Side-chain swaps in a minibinder against UPF0235 protein KKD33_00175

The target, UPF0235 protein KKD33_00175 from a Verrucomicrobiota bacterium: MNWITATKTGVMLSVHACPRAAQDQVQGLHGDAVKIRLRAPPADGRANNALIAFLSRILDVPARHLIIVAGHSSRRKRVAIAGVTEAAVRAKLGL

The starting minibinder, 88 residues long: NKKKKKKKKEKEDEKSLEIVAFLALAAEIIENFLDEFTEEDYKIIMKKFKKYVKEIEDDPKMKNAVKNAKKQRKEFKEKYKEKKKKKQ

The two are predicted to dock like this:
Amino acid sequence: MNWITATKTGVMLSVHACPRAAQDQVQGLHGDAVKIRLRAPPADGRANNALIAFLSRILDVPARHLIIVAGHSSRRKRVAIAGVTEAAVRAKLGL
Amino acid sequence: NKKKKKKKKEKEDEKSLEIVAFLALAAEIIENFLDEFTEEDYKIIMKKFKKYVKEIEDDPKMKNAVKNAKKQRKEFKEKYKEKKKKKQ
């Protein structure tokens, strides 16, 4: 399984979220997911909100273009992003 | 005055495009990734559909987007219900 897949409307990411980190950071590829560190704690959707805010900022897309599709209560998440290409996402994430 | 009206229209058009993009992306995800959804994931996505429809439902320019969103939500409910039935 690939960590990024092009879709008709954008891309789908497989993300391994690591909350309670020292900083928000793309750590790199780990298996079939991109590992993303987040300062936010995991509770009450705070890590999820931080993930959306981080990706929105680093990819320069509106937050409404990002949806956590699966894994809201899991470290392993599927995130859909509208209005970007796979190439643009790879470039902005340094992958 | 003319500049103000044009700027306001561009902001509204941008918001509309964002919501339409979200709805199109959500439909594609539902079609292709439904098997990965837990019940929690389903509830959260349905809540986002409801939220975004509420943000545009009173704007006459968004009438078609609202109609499409309601149709997609109905189709999602039907597909998810079939998934649960199949598991039983």
């Amino acid at each position: 399984m690939n960590w990024i897949t092009a879709t008709k409307t954008g891309v789908m990411l497989s993300v391994h979220a690591c909350p309670r980190a020292a900083q928000d950071q793309v750590q790199g590829l780990h298996g079939d997911a991109v590992k993303i560190r987040l300062r936010a704690p995991p509770a009450d959707g705070r890590a999820n909100n931080a993930l959306i805010a981080f990706l929105s900022r680093i990819l320069d897309v509106p937050a409404r273009h990002l949806i956590i599709v699966a894994g809201h209560s899991s470290r392993r998440k599927r995130v859909a992003i509208a209005g970007v290409t796979e190439a643009a996402v790879r470039a902005k994430l340094g992958l | 005055n003319k500049k103000k009206k044009k700027k306001k229209k561009e902001k509204e058009d941008e918001k509309s495009l964002e919501i339409v993009a979200f709805l199109a992306l959500a439909a594609e995800i539902i079609e292709n990734f439904l098997d990965e959804f837990t019940e929690e994931d389903y509830k959260i996505i349905m809540k986002k559909f409801k939220k975004y429809v509420k943000e545009i439902e009173d704007d006459p320019k968004m009438k078609n987007a609202v109609k499409n969103a309601k149709k997609q939500r109905k189709e999602f409910k039907e597909k998810y219900k079939e998934k649960k039935k199949k598991k039983q």

The site centers on the target's strand residues Met12, Ile67, Val69 and Ala80, which offer a nonpolar surface beside the charged Arg78. Helical Arg64 and His65 lie at one end, a loop bearing Gly71, His72 and Ser73 at the other, and Thr7 and Thr9 along the side. The binder lays its first helix across the strands and reaches the His72 loop with its second.

All structures and outcomes here are computed predictions, not measurements. Each mutant is made from, and compared with, the parent sequence, meaning the best design up to that point.

1. Computationally, the binder carrying Phe22Tyr binds comparably to the parent sequence. Either ring, projecting from the first helix, rests on the target's Ile67, and the added hydroxyl finds no partner. Binder Glu28 loses touch with target Thr7 at no evident cost. The swap is not kept.

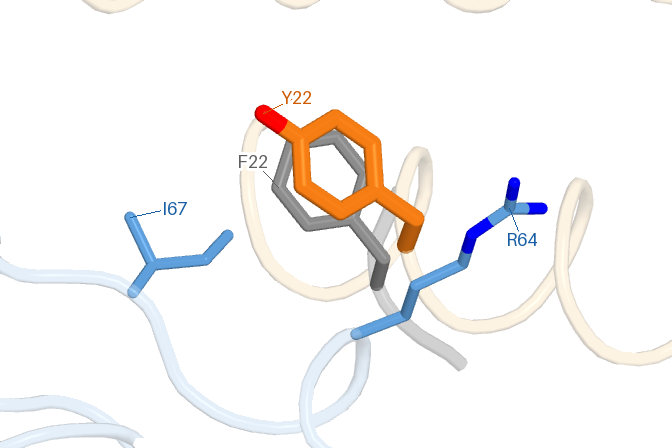
Phe22Tyr beside target Arg64 and Ile67, with the old side chain in gray, the new one in orange and the target's residues in blue. In every panel, a dashed line is a polar contact in that particular model; the text counts only contacts that most of the models share.

2. The Ile29Phe/Glu40Lys mutant is predicted to perform on par with the parent sequence. In the first helix, Phe29 keeps isoleucine's contacts with target Met12 and Val69 but trades Ala80 for Arg78, which binder Phe33 no longer touches. In the second, Lys40 hydrogen-bonds to target Ser73 just as glutamate does, plausibly because a hydroxyl can both donate and accept. Neither swap is retained.

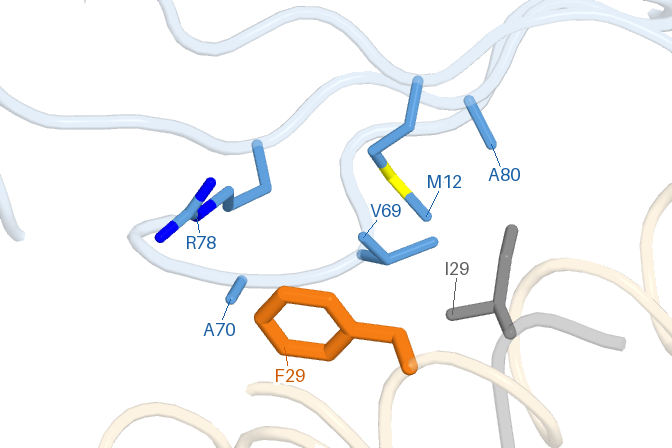
Ile29Phe among target Met12, Val69, Arg78 and Ala80.

3. When Phe33Met/Asp41Asn is introduced, predicted binding is weakened. In the parent sequence, Phe33 lies against target Met12 and Arg78, while Asp41, in the second helix, hydrogen-bonds to His72 and to the backbone of Gly71 and His72. The mutant has no reliable modeled placement. A neutral amide may suit that loop less well than a carboxylate, but the loss of the ring could also be responsible. Both swaps are dropped.

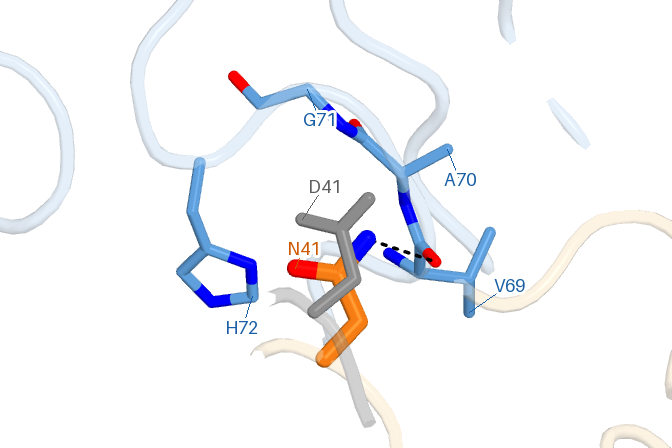
Asp41Asn beside target Ala70, Gly71 and His72.

4. The Leu25Tyr/Glu36Ala change is expected to hurt binding. Both positions belong to the first helix, where Leu25 nestles among target Ile67, Ala80, Ile81 and Ala82, and Glu36 forms a salt bridge with Arg78. How the mutant would dock is uncertain. Tyrosine may crowd the nonpolar patch, and alanine cannot pair with arginine, but the two effects cannot be separated. The parent sequence stands.

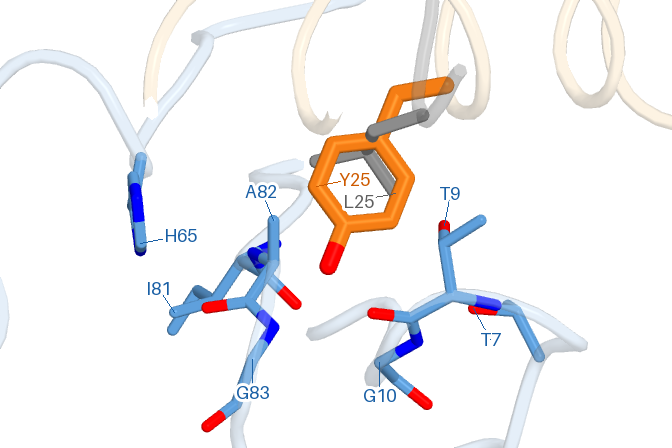
Leu25Tyr, laid onto the earlier design's pose, near target Thr9, His65, Ile81 and Ala82.

5. The modeled complex suggests that Phe33Asn/Ile45Asn does little to change binding. Asn33 gives up the ring's packing against target Met12 and Arg78, touching Val69 and hydrogen-bonding to Arg78 instead. In the second helix, Asn45 replaces a nonpolar contact with target Val69 by a hydrogen bond to its backbone. Binder Phe22 also reaches target Arg64. The new polar bonds may roughly repay the lost packing, and the pair is not carried forward.

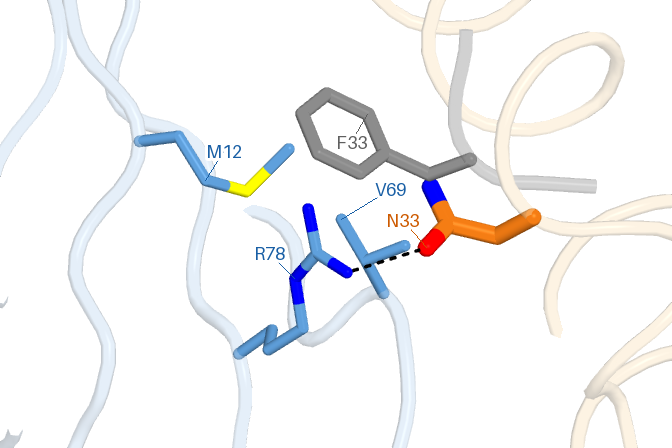
Phe33Asn near target Met12, Val69 and Arg78.

6. The predicted outcome of Phe33Tyr for engagement of the target is an improvement. The ring stays on target Met12 but no longer packs against Arg78, and binder Phe22 picks up target Arg64, as it does without benefit in mutant 5. A hydroxyl may suit this border between nonpolar and charged surface, yet it makes no new hydrogen bond, so the contacts leave the gain unexplained. Tyr33 enters the parent sequence.

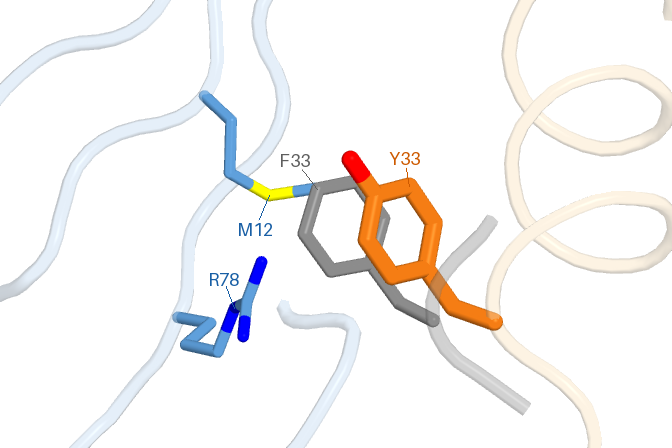
Phe33Tyr beside target Met12 and Arg78.

7. In the calculations, the binder carrying Leu17Ser/Ile44Gln compares favorably with the parent sequence. Position 17, in the first helix, has no lasting contact with the target as either residue. Position 44, in the second, leans on target His72 before and after, and binder Glu18 adds packing against target Arg64. Replacing greasy side chains with polar ones may suit the rim of the interface, although neither swap can be credited alone. Both are kept.

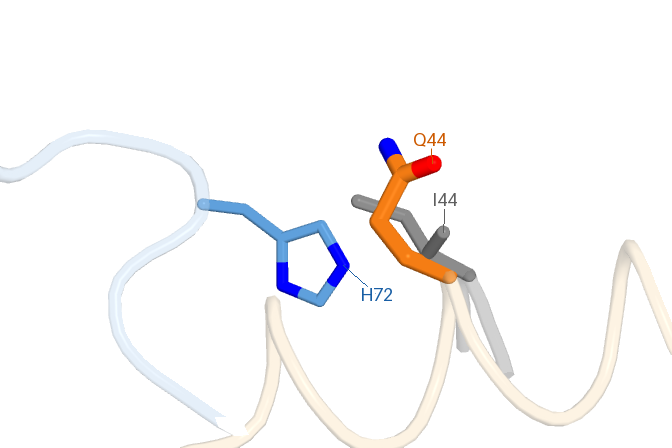
Ile44Gln beside target His72.

8. The Leu25Val/Ala26Phe/Asp41Thr/Gln44Met mutant is predicted to perform far worse than the parent sequence. It yields no trustworthy complex. In the first helix, valine shortens the side chain lying on the target's strands, and a large ring replaces Ala26, which only grazes target Ile67. In the second, both residues facing target His72 change, and the carboxylate that bonds to the loop is gone. Any of these could contribute, and none is retained.

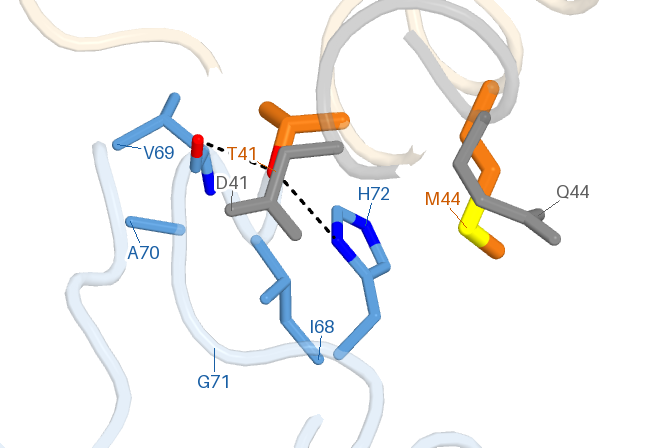
Asp41Thr and Gln44Met near target Val69, Ala70, Gly71 and His72.

9. When Leu25Val is introduced alone, modeled binding is weakened. Valine still touches target Ile67, Ala80 and Ala82 but falls short of Ile81. The lost contact may matter while the binder sits in this position, and valine's branching next to the backbone also makes it a poorer helix former than leucine. The loss is smaller than in mutant 8, implying that the other swaps there add damage. Leu25 stays.

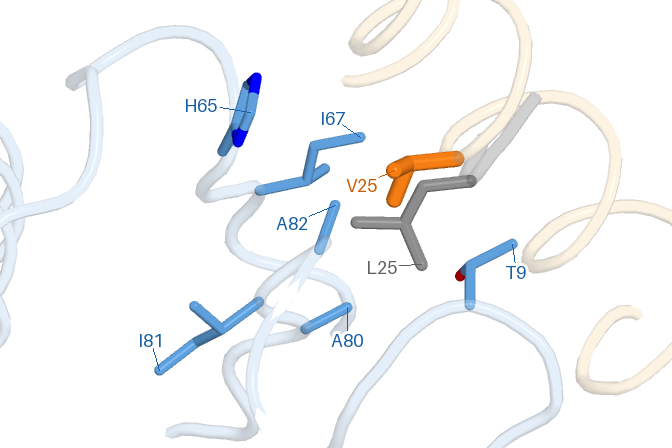
Leu25Val facing target Ile67, Ala80, Ile81 and Ala82.

10. The Leu25Phe/Asp41Phe change is computed to hurt binding. Phe25 keeps all of leucine's partners and adds target Thr9 and His65. Phe41 lies against target Ile67, Val69 and His72 but cannot make aspartate's hydrogen bonds to the loop. Meanwhile, binder Lys15 and Glu18 lose packing at the Arg64 end of the site. Wider nonpolar contact apparently fails to compensate for what is given up, and both swaps are discarded.

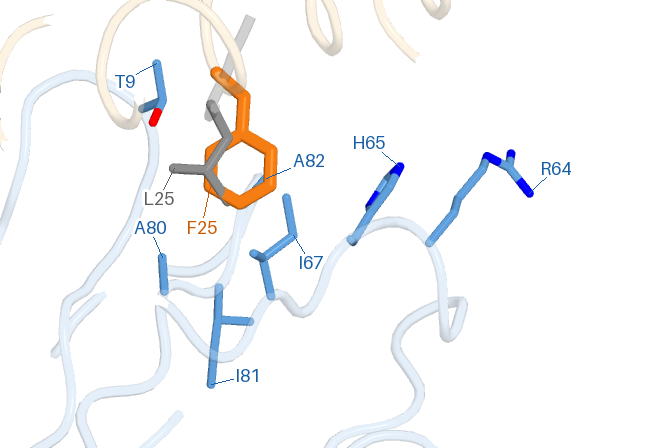
Leu25Phe among target Thr9, His65, Ile67, Ala80, Ile81 and Ala82.

11. The model suggests that Glu10Leu leaves binding about where it was. The position lies early in the first helix, and neither side chain engages the target, which probably explains why removing the charge matters so little. The parent sequence is unchanged.

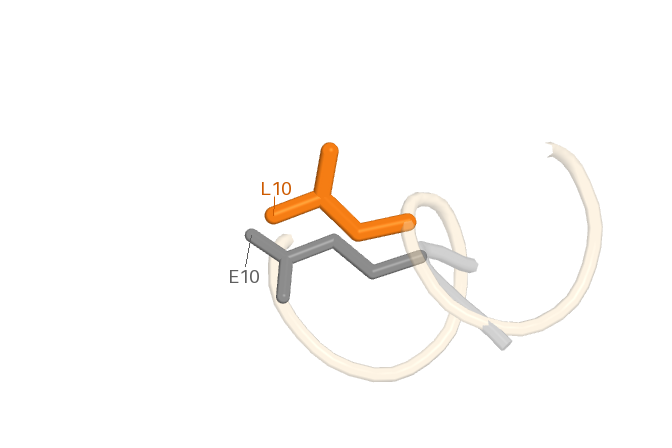
Glu10Leu, with no target residue close enough to be drawn.

12. The predicted outcome of Glu18Asp/Leu25Trp/Glu36Asn/Asp41Asn is a large loss. The parent sequence uses Glu18 and Glu36 for salt bridges to target Arg64 and Arg78, and Asp41 to hold the His72 loop. The mutant shortens the first acid, neutralizes the other two and sets the bulkiest side chain against the strands. No dependable binding arrangement emerges, so the cause cannot be narrowed down. All four swaps are dropped.

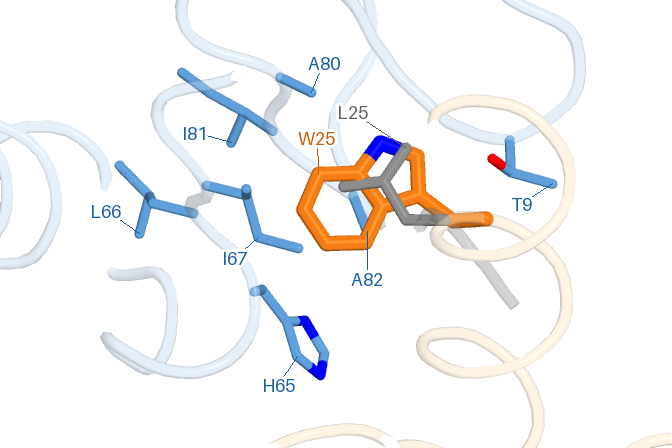
Leu25Trp near target Thr9, His65, Ile67, Ala80 and Ala82.

13. Computationally, the binder carrying Phe37Val binds better than the parent sequence. From the loop between the helices, phenylalanine presses on target Val69, whereas valine hardly reaches it. Binder Ile45 also leaves Val69, while Asp41 gains contact with it and Ile29 meets target Ile67. Removing the ring may let the neighboring helices settle more comfortably on the strand. Val37 is carried forward.

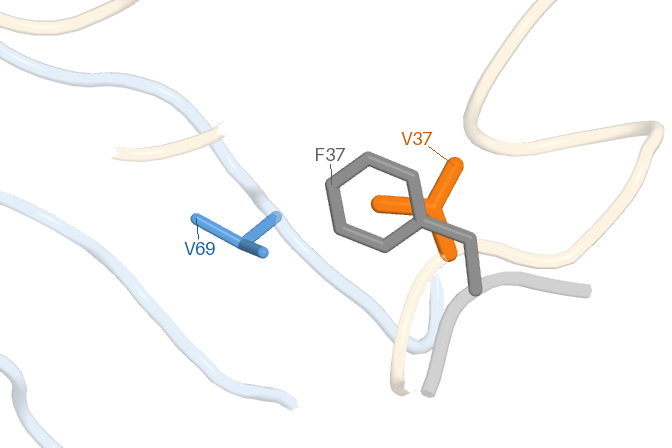
Phe37Val beside target Val69.

14. The Leu25Ala/Ile29Ala/Glu40Asn/Ile45Asn mutant is predicted to outperform the parent sequence. The binder shifts on the target. Ala25 retains only target Ile67, and Ala29 only Val69. Asn40 hydrogen-bonds to target Ser73, which Glu40 scarcely touches in the parent sequence, and Asn45 leaves Ile67 to skim Ile68, Val69 and His72.

Along the first helix, Glu14 now meets target Arg64, Ser17 hydrogen-bonds to His65, and Ala24 rests on Thr9. In exchange, Glu18 loses its salt bridge to Arg64 and its contact with Pro62, and Glu28 its bond to the backbone of target Lys8. Two helix-favoring alanines may allow a closer seating that Val25 alone does not, but the gain belongs to the set. All four are kept.

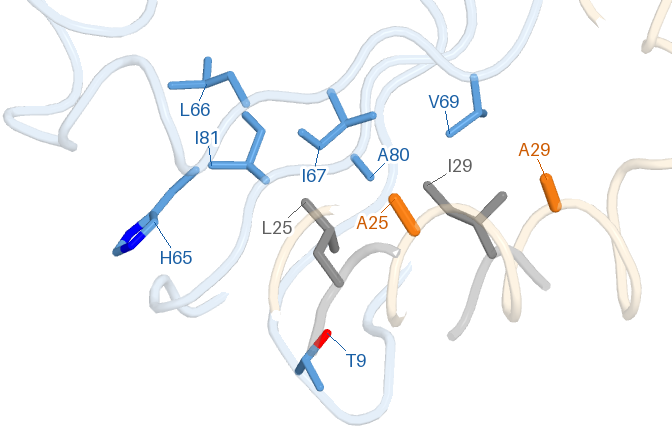
Leu25Ala and Ile29Ala opposite target Ile67, Val69 and Ala80.

15. When Ala29Phe/Tyr33Ile/Glu36Arg/Asn45Ile is introduced, predicted binding is greatly weakened. Phe29 spreads from target Val69 onto Met12 and Ala80, Ile33 abandons Met12 and Arg78 for Val69, and Ile45 packs against Ile67 and Val69. Arg36 puts a positive charge beside target Arg78 in place of a salt bridge. The binder moves again, losing the contacts made by its Glu14, Ser17 and Ala24, although its Tyr52 reaches target Arg64.

Repulsion is a likely contributor. Phe29 is tolerated in mutant 2, so any cost from its bulk would depend on its surroundings. Nothing is retained.

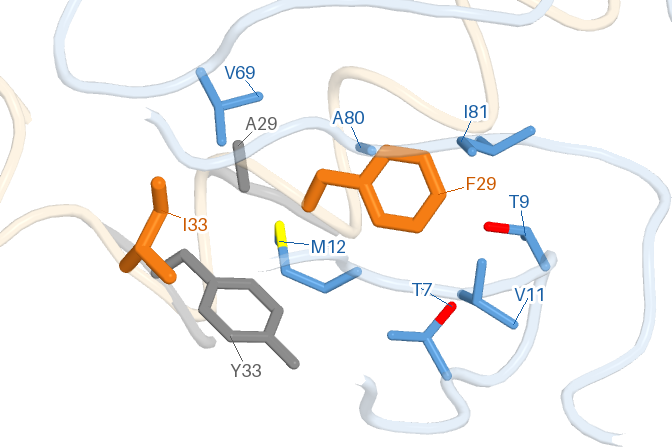
Ala29Phe and Tyr33Ile, with the old binder laid onto the new pose, near target Met12, Val69 and Ala80.

16. The Ser17Gly/Glu18Pro/Ala29Thr/Asp41Asn change is expected to hurt binding severely. The model cannot place this mutant with confidence. Glycine removes the hydroxyl that bonds to target Arg64 and His65, and proline replaces a side chain lying against Arg64; both also tend to destabilize a helix. Threonine adds a polar branch opposite target Val69, and the His72 loop again loses its carboxylate partner. With so many possible causes, none can be singled out. The parent sequence stands.

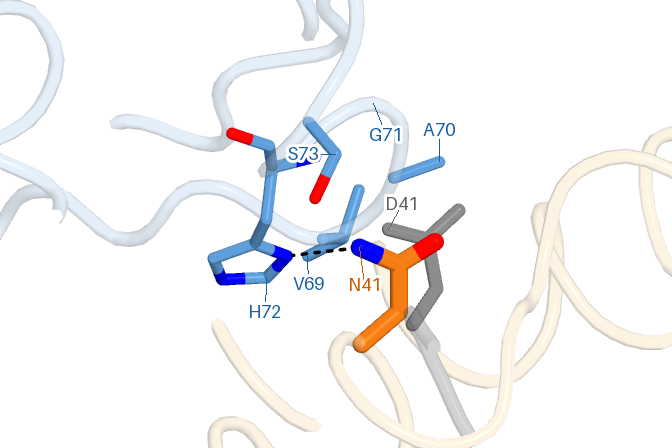
Asp41Asn near target Ala70, Gly71, His72 and Ser73.

17. The modeled complex suggests that Asn1His/Lys9Glu loosens binding a great deal. Neither the binder's first residue nor position 9, early in the first helix, holds any contact with the target before or after the swaps. The contacts do not account for this result, and the pair is dropped.

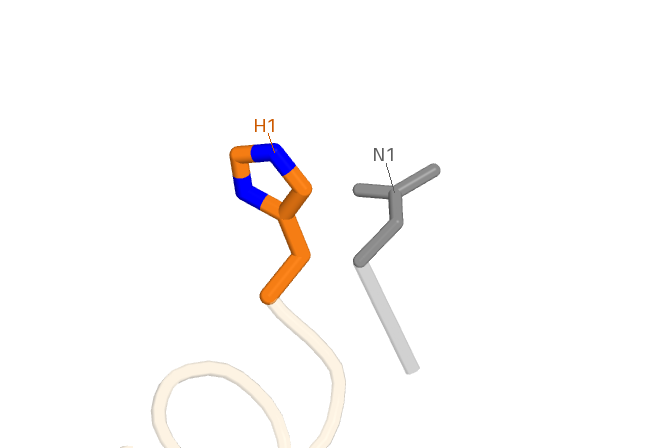
Asn1His, with no target residue near enough to be shown.

18. The computed outcome of Lys15Leu/Lys50Asp is a loss. Leu15, in the first helix, gains packing against target Arg64, while position 50, in the second, stays clear of the target. Binder Glu18 recovers its salt bridge to Arg64, and Tyr52 touches the same arginine. However, the binder's Glu14 parts from target Arg64, its Ser17 from His65 and its Ala25 from Ile67. Extra attention to the arginine seems not to repay these losses. Neither swap is kept.

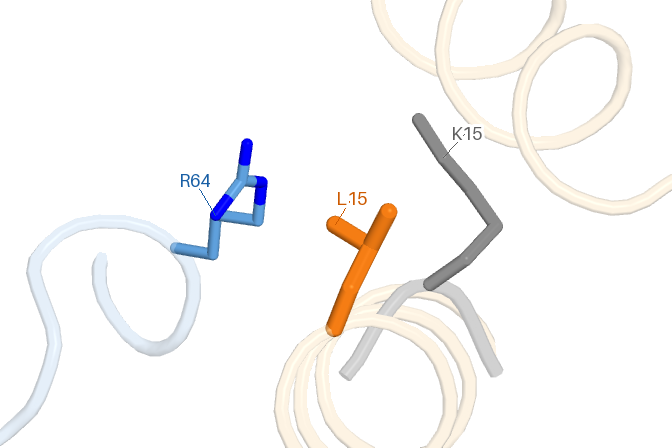
Lys15Leu beside target Arg64.

19. In the calculations, the binder carrying Leu34Ile binds comparably to the parent sequence. Neither isomer, near the end of the first helix, has a steady partner on the target. Binder Ser17 adds some packing against target His65 without apparent benefit, and Leu34 stays.

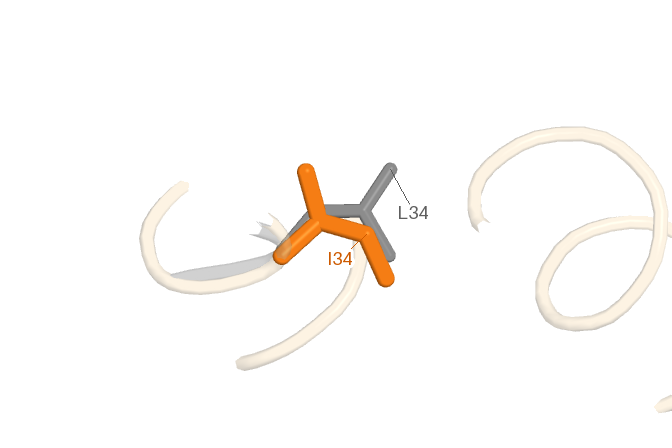
Leu34Ile, with no target residue within drawing range.

The best design overall is mutant 14, which carries Leu17Ser/Leu25Ala/Ile29Ala/Phe33Tyr/Phe37Val/Glu40Asn/Ile44Gln/Ile45Asn relative to the start. It is predicted to bind far better than the starting design, with a confidently modeled interface.

Its sequence: NKKKKKKKKEKEDEKSSEIVAFLAAAAEAIENYLDEVTENDYKQNMKKFKKYVKEIEDDPKMKNAVKNAKKQRKEFKEKYKEKKKKKQ

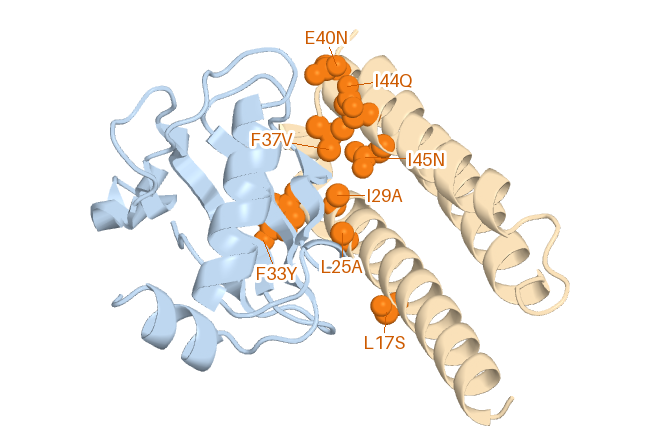
The whole final complex, with the target in pale blue, the binder in pale orange and the side chains that differ from the start as orange spheres.

The predictions favor a binder with a compact nonpolar center and polar ends. At the center, binder Phe22 and Ala25 cover target Ile67, Ala29 meets Val69, and Ala21 and Ala24 lie against His65 and Thr9. Glu28 packs beside target Thr7 and Met12. Smaller is not automatically better, since the alanines at 25 and 29 are favored as part of a set that repositions the binder, whereas Val25 alone is disfavored. Single swaps support tyrosine at 33, against target Met12, and valine in place of the ring at 37.

At one end of the site, the favored design offers binder Glu14, Ser17 and Glu18 to target Arg64, with the serine also bonding to His65. At the other, it pairs Glu36 with target Arg78, Asp41 with the Gly71 and His72 loop, Asn40 with Ser73, and Gln44 with His72. Every mutant that replaces Glu36 or Asp41 is predicted to bind worse, although always with other swaps present, so both acids are best retained. With the same caveat, the predictions argue against aromatic bulk at 25, a positive charge facing target Arg78, and glycine or proline in the helix beside target Arg64.